User: What chemical problem does a nanobody face on the phosphocarrier protein HPr from Microbacteriaceae?

The target sequence is MTRASQTVVVVNPSGLHARPATELSRLAGSLESSVQIAARGRSVNGASVLGVMSLGIGRGDEIEVTCDGPTADIDLDTLITAVESGLGESLS

The starting nanobody is QVQLQESGGGLVQAGGSLRLSCAVSGIAADELVKYWYRQAPGKQRELVAIIVSENVIKYADSAKGRFTISRDNTKNTVYLQMDNLKPEDTAVYYCNARDYADTYWGQGTQVTVSS

The predicted pose of the binder on its target:
Amino acid sequence: MTRASQTVVVVNPSGLHARPATELSRLAGSLESSVQIAARGRSVNGASVLGVMSLGIGRGDEIEVTCDGPTADIDLDTLITAVESGLGESLS
Amino acid sequence: QVQLQESGGGLVQAGGSLRLSCAVSGIAADELVKYWYRQAPGKQRELVAIIVSENVIKYADSAKGRFTISRDNTKNTVYLQMDNLKPEDTAVYYCNARDYADTYWGQGTQVTVSS
């Protein structure tokens, strides 16, 4: 009974280019929940770096993160925090 | 081969503290998300905490404010510091790691909190 979803704004200066897309996909693949990322009317497997990059997400774009599984709420909160923190990139 | 070993459990009086350790071999601890779970007798396993990085740490409501998850990459070990323990915290505690292909569990460490 455990699907959670939330939108978040991508803060990376070049959007979800290869480096942050890889970090997002790696995180998504290591969580207990199944993760989907949606934007521009498309939804992709969050654990697929090529899928995430295919969305063409730029700085300031919103994405919808959906987690499905027994720990969906905390996994979603984890992903949202990671995206807001820049996925390992310096934001300054 | 990936292996996780929990240690540091034991018998403690209510109000006391324990530090659990999860020793990781076969992978670097900072490369995989580390969960702590617990399972009390007759209950379903429940999440306690997640560490992704020093800036991305989350806790279940039952642990918030009392437990602290941390990581020491030089020792390849994940810790769970448990303070102000209550009898309700009595459980077997497990660490867990995942990659995109596999899930890894330790054998667990027993924590018993007496009143």

Advisor: The site is largely helical and mixes hydrophobic side chains, such as target L27 and I74, with small polar and charged ones, including R26, E32 and D77. A binder must cover the former while leaving the latter with partners or water. Numbering runs sequentially along each chain, without an antibody scheme. All structures and binding effects here are computed, not measured.

User: The starting design is the reference until a trial beats it. Binder V33, in CDR1, rests on target S30. Is my colleague right that V33A is predicted to bind more poorly?

Advisor: Yes, predicted binding is weaker. The variant has no reliable pose, so I can only infer that alanine is too small to supply valine's contact.

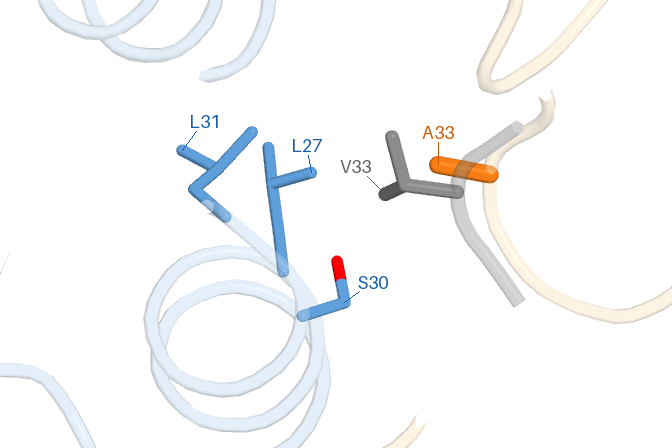
V33A near target L27, S30 and L31, with the old side chain gray, the new one orange and target residues blue. The close-ups each come from a single predicted structure, whose polar contacts are dashed; some don't hold up in repeat predictions, and the text doesn't count them.

User: Binder Y100, in CDR3, only grazes target G29. Would Y100P disrupt modelled binding?

Advisor: No, it enhances predicted binding and joins the reference. Proline lies against target R26 and G29. Its compact ring may fit this helix surface better while stiffening the loop.

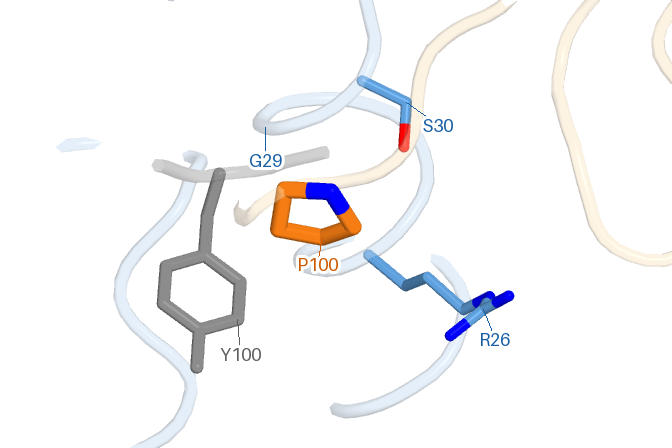
Y100P near target R26, G29 and S30.

User: Binder R98, also in CDR3, contacts target S30, L31 and E32. True or false: R98N and the reference should bind about equally?

Advisor: False; the variant is predicted to bind far worse. No dependable pose emerges. Asparagine probably lacks the reach and positive charge that suit a surface bearing acidic E32.

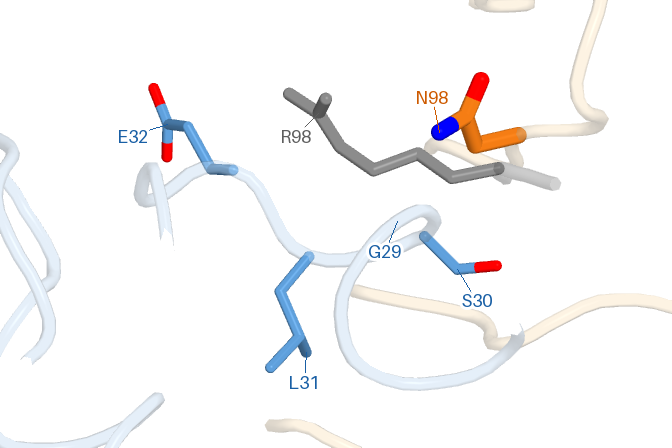
R98N laid onto the earlier design's pose, near target G29, S30, L31 and E32.

User: Binder K58, in CDR2, lies along target I74, D77, T78 and T81, with a salt bridge to D77 and a hydrogen bond to T81. Does K58T improve or worsen predicted binding?

Advisor: It worsens it in the model. Threonine touches I74 and hydrogen-bonds to T78, apparently a poor trade for lysine's polar interactions. Binder Y35 also swaps a hydrogen bond with target D75 for one with the S30 backbone.

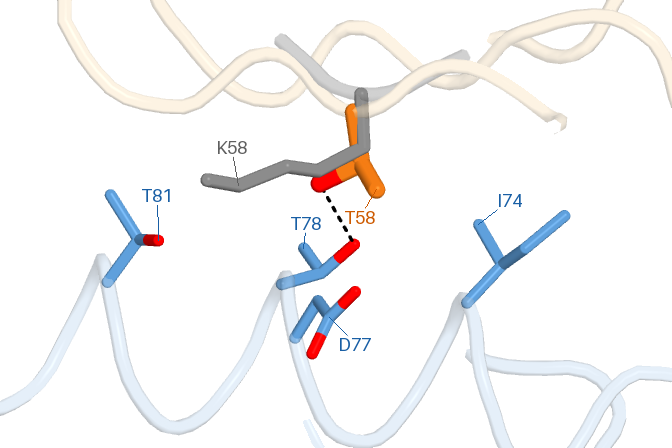
K58T near target I74, D77, T78 and T81.

User: Binder V52, in CDR2, sits against target L27. Does V52Y weaken the computed interaction?

Advisor: No, the predicted interaction is essentially unaffected, so valine stays. Tyrosine keeps the L27 contact and reaches target E23, adding packing and a hydrogen bond. Perhaps the cost of taking those polar groups out of water cancels the gain.

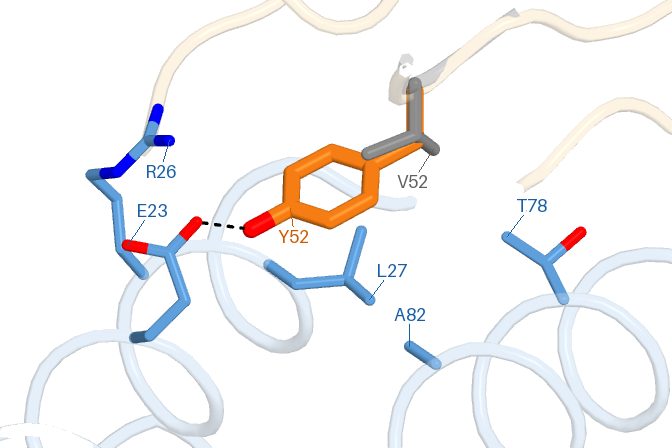
V52Y near target E23, R26, L27, T78 and A82.

User: My colleague expects R98Y, replacing the binder arginine against target S30, L31 and E32, to bind more poorly than the reference. Is that so?

Advisor: Yes, predicted binding is much poorer, again without a trustworthy pose. Since both a small amide and a large aromatic ring fare badly, arginine's charge or flexible reach seems more relevant than bulk.

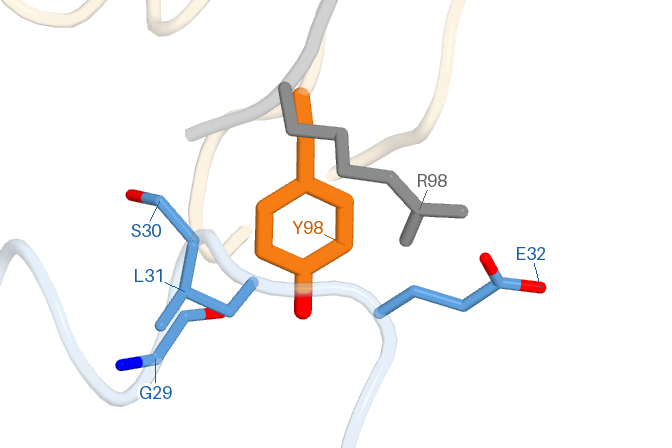
R98Y laid onto the earlier design's pose, near target G29, S30, L31 and E32.

User: Binder E31, in CDR1, makes a backbone hydrogen bond to target R26. Would E31D disrupt predicted binding?

Advisor: No, modelled binding improves, and the reference now carries Y100P and E31D. Aspartate keeps that bond, while binder Y35 loses its bond to target D75. These contacts don't explain the gain, though a shorter acidic side chain might steady the loop.

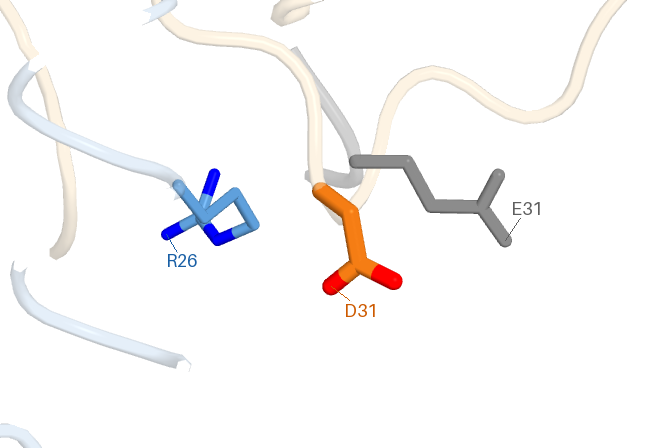
E31D near target R26.

User: Binder D99, in CDR3, just brushes target G29 and S30. I claim D99V leaves predicted binding about equal. True or false?

Advisor: False; computed binding is worse. Valine brushes the same residues, and binder R98 gains contact with target L31, so the contacts offer no explanation. Aspartate may simply suit the loop's shape or exposure better.

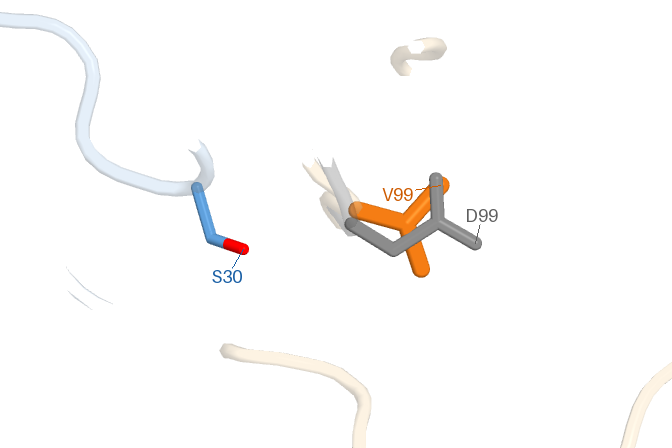
D99V near target S30.

User: Can you tell me whether V33P, replacing the binder valine on target S30, improves or worsens modelled binding?

Advisor: It worsens the prediction. Proline still touches S30, but binder D31 loses its bond to target R26, and binder I50 and P100 lose contact with target I74 and R26, respectively. Binder Y35 regains its bond to target D75 and binder R98 touches target L31, evidently without compensating. Proline's constrained backbone may shift how the binder sits.

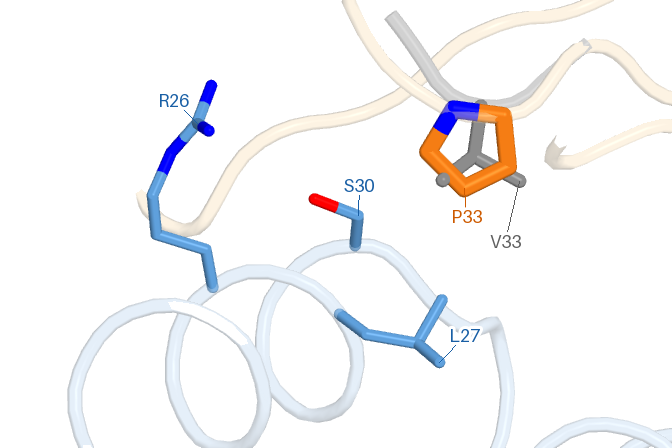
V33P near target R26, L27 and S30.

User: Does V52I, enlarging the binder valine against target L27, weaken the predicted interaction?

Advisor: Yes, it weakens greatly in the model, although isoleucine keeps L27 and adds target T78. Size alone cannot be the reason, because tyrosine is tolerated. Perhaps isoleucine's extra carbon crowds the packing close to the backbone, whereas tyrosine's flat ring extends toward target E23.

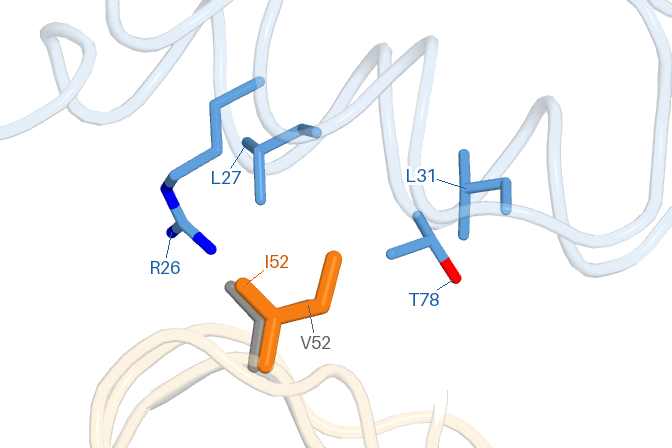
V52I near target R26, L27, L31 and T78.

User: My colleague thinks V52S, at that same contact with target L27, should bind more poorly than the reference. Do the predictions agree?

Advisor: Yes, predicted binding falls sharply, and the pose becomes uncertain. Small, polar serine probably cannot cover the leucine as valine and tyrosine do.

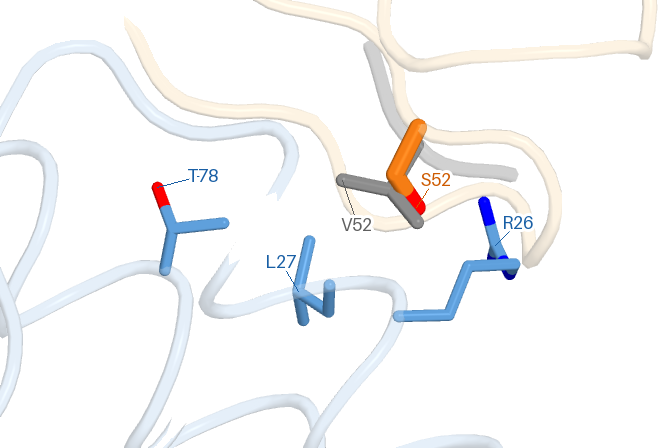
V52S laid onto the earlier design's pose, near target R26, L27 and T78.

User: Would K58A disrupt predicted binding? The binder lysine spans target I74, D77, T78 and T81, including the D77 salt bridge.

Advisor: Yes, modelled binding is weaker. Alanine touches only T78, and binder Y35 moves its backbone hydrogen bond from target E32 to S30. As with threonine, losing lysine's reach and charged tip is the likely cost.

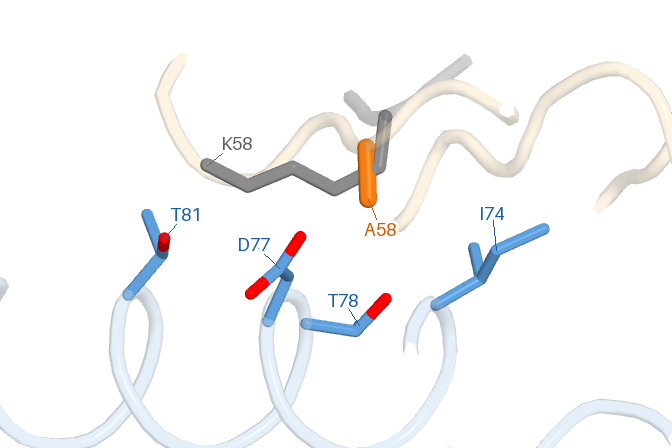
K58A near target I74, D77, T78 and T81.

User: Binder Y59, in CDR2, makes only glancing contact with target I74. True or false: Y59R is expected to bind about as well as the reference?

Advisor: False; it is predicted to bind worse. Arginine's contact is equally marginal, and binder Y35 gains a hydrogen bond to target D75. Neither accounts for the decline; tyrosine may help support the nanobody's own structure.

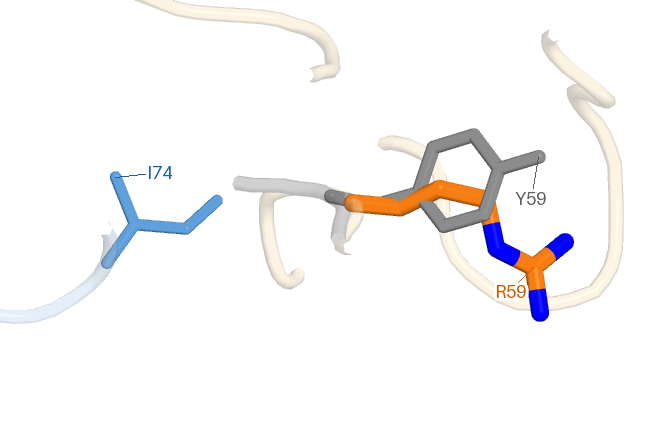
Y59R near target I74.

User: Binder T103, in CDR3, has no lasting contact with the target. Does T103S improve or worsen computed binding?

Advisor: It improves predicted binding greatly and joins Y100P and E31D in the reference. Serine makes no steady contact either. Binder Y35 switches from the backbone of target E32 to that of S30, and binder Y37 loses its hydrogen bond to E32. The same Y35 switch accompanies K58A, so it is no explanation by itself. Removing a methyl group may let CDR3 settle differently.

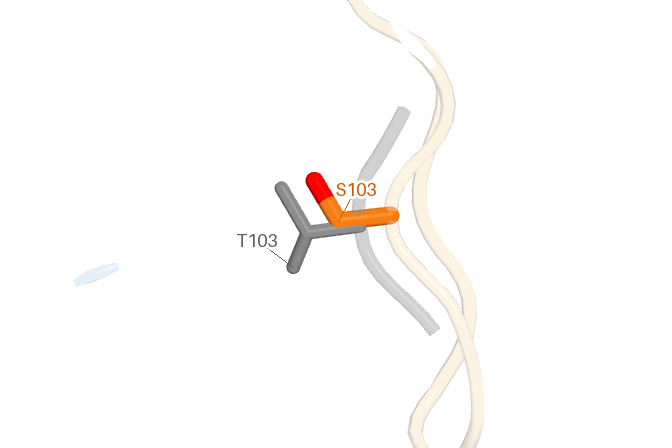
T103S, with no target residue close enough to be drawn.

User: Binder V56, in CDR2, nestles against target T78, T81 and A82. Does V56Y weaken the modelled interaction?

Advisor: Yes, the predicted interaction is far weaker. Tyrosine keeps T81 and A82, but both it and binder K58 lose T78. Binder Y35 trades target S30 for hydrogen bonds to D75 and the E32 backbone, and binder Y37 bonds to E32 again. The ring probably displaces CDR2 from the helix, which extra hydrogen bonds do not offset.

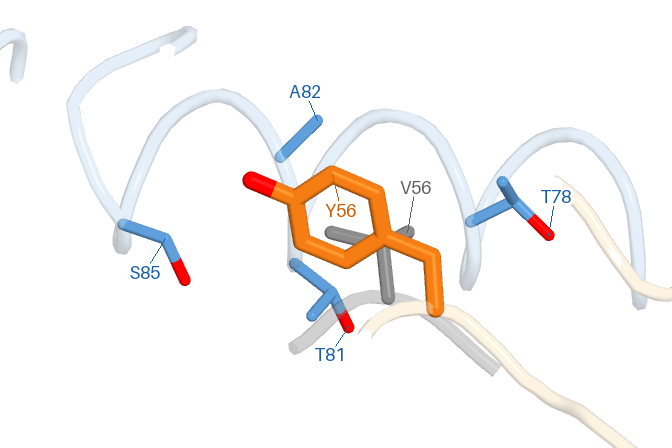
V56Y near target T78, T81, A82 and S85.

User: In the current reference, binder K58 still spans target I74, D77, T78 and T81. Is my colleague right to expect poorer binding from K58T here too?

Advisor: Yes, predicted binding drops again. Threonine touches I74 and hydrogen-bonds to T78 as before, so the D77 salt bridge and T81 hydrogen bond appear to matter in this background as well.

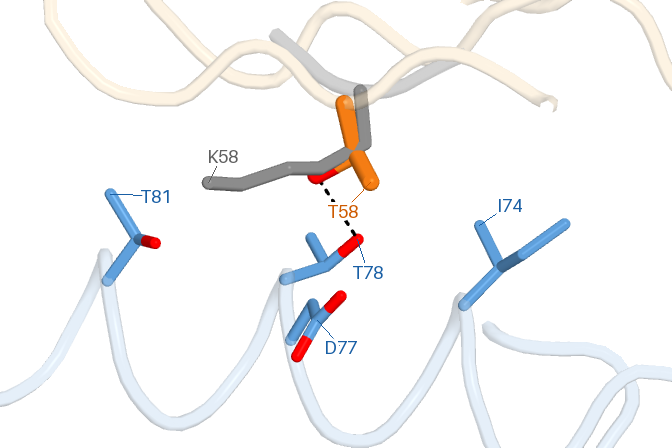
K58T in the updated reference, near target I74, D77, T78 and T81.

User: Would K58R disrupt predicted binding, given the binder lysine's salt bridge to target D77 and hydrogen bond to T81?

Advisor: Yes, computed binding weakens. Arginine retains the packing on target I74, D77, T78 and T81 and the T81 hydrogen bond, but loses the salt bridge. Every replacement tried here loses that bridge, suggesting that the charge must be placed precisely.

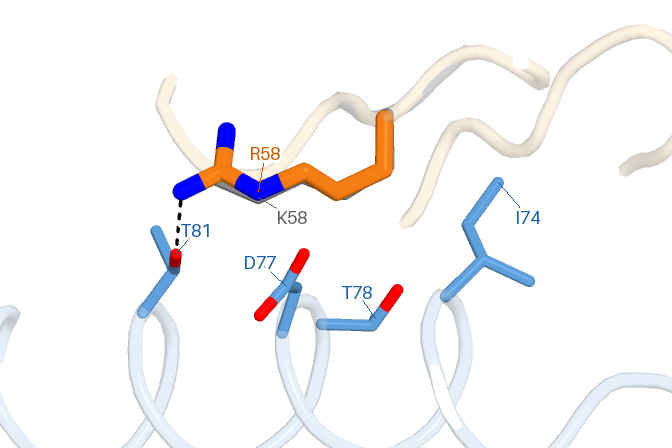
K58R near target I74, D77, T78 and T81.

User: Which design is best overall?

Advisor: The one carrying E31D, Y100P and T103S. It is predicted to bind far better than the start, and its interface is modelled with confidence.

Its sequence is QVQLQESGGGLVQAGGSLRLSCAVSGIAADDLVKYWYRQAPGKQRELVAIIVSENVIKYADSAKGRFTISRDNTKNTVYLQMDNLKPEDTAVYYCNARDPADSYWGQGTQVTVSS

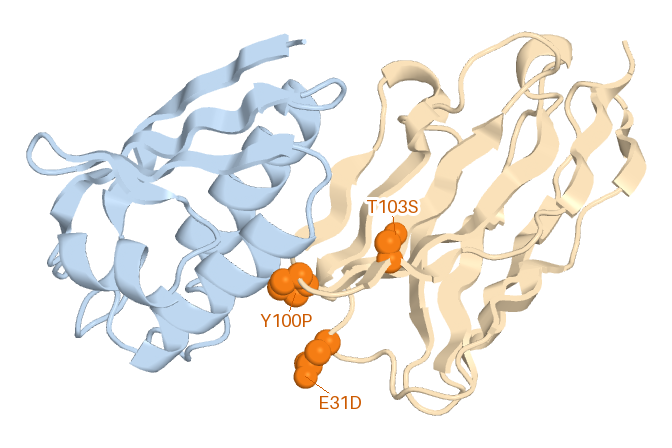
The final complex, with the target pale blue, the binder pale orange and side chains differing from the start as orange spheres.

User: What does this target want from a binder?

Advisor: Along target I74 to A82, the predictions favor lysine at binder 58, paired with target D77, and compact valine at binder 56. Binder L47 and I50 also cover target I74, though neither is varied in these trials. Against target L27, binder 52 suits valine or tyrosine.

Around target R26 to E32, they favor arginine at binder 98, valine at 33, proline at 100 and aspartate at 31, with binder Y35 bonding to the target S30 backbone. Binder positions with little or no contact count too: serine is preferred at 103, aspartate at 99 and tyrosine at 59.

The predictions argue against replacing binder K58 or R98, putting alanine or proline at 33, isoleucine or serine at 52, or a bulky ring at 56. They also caution against judging a replacement by its added contacts, since several variants gain some and are still predicted to bind worse.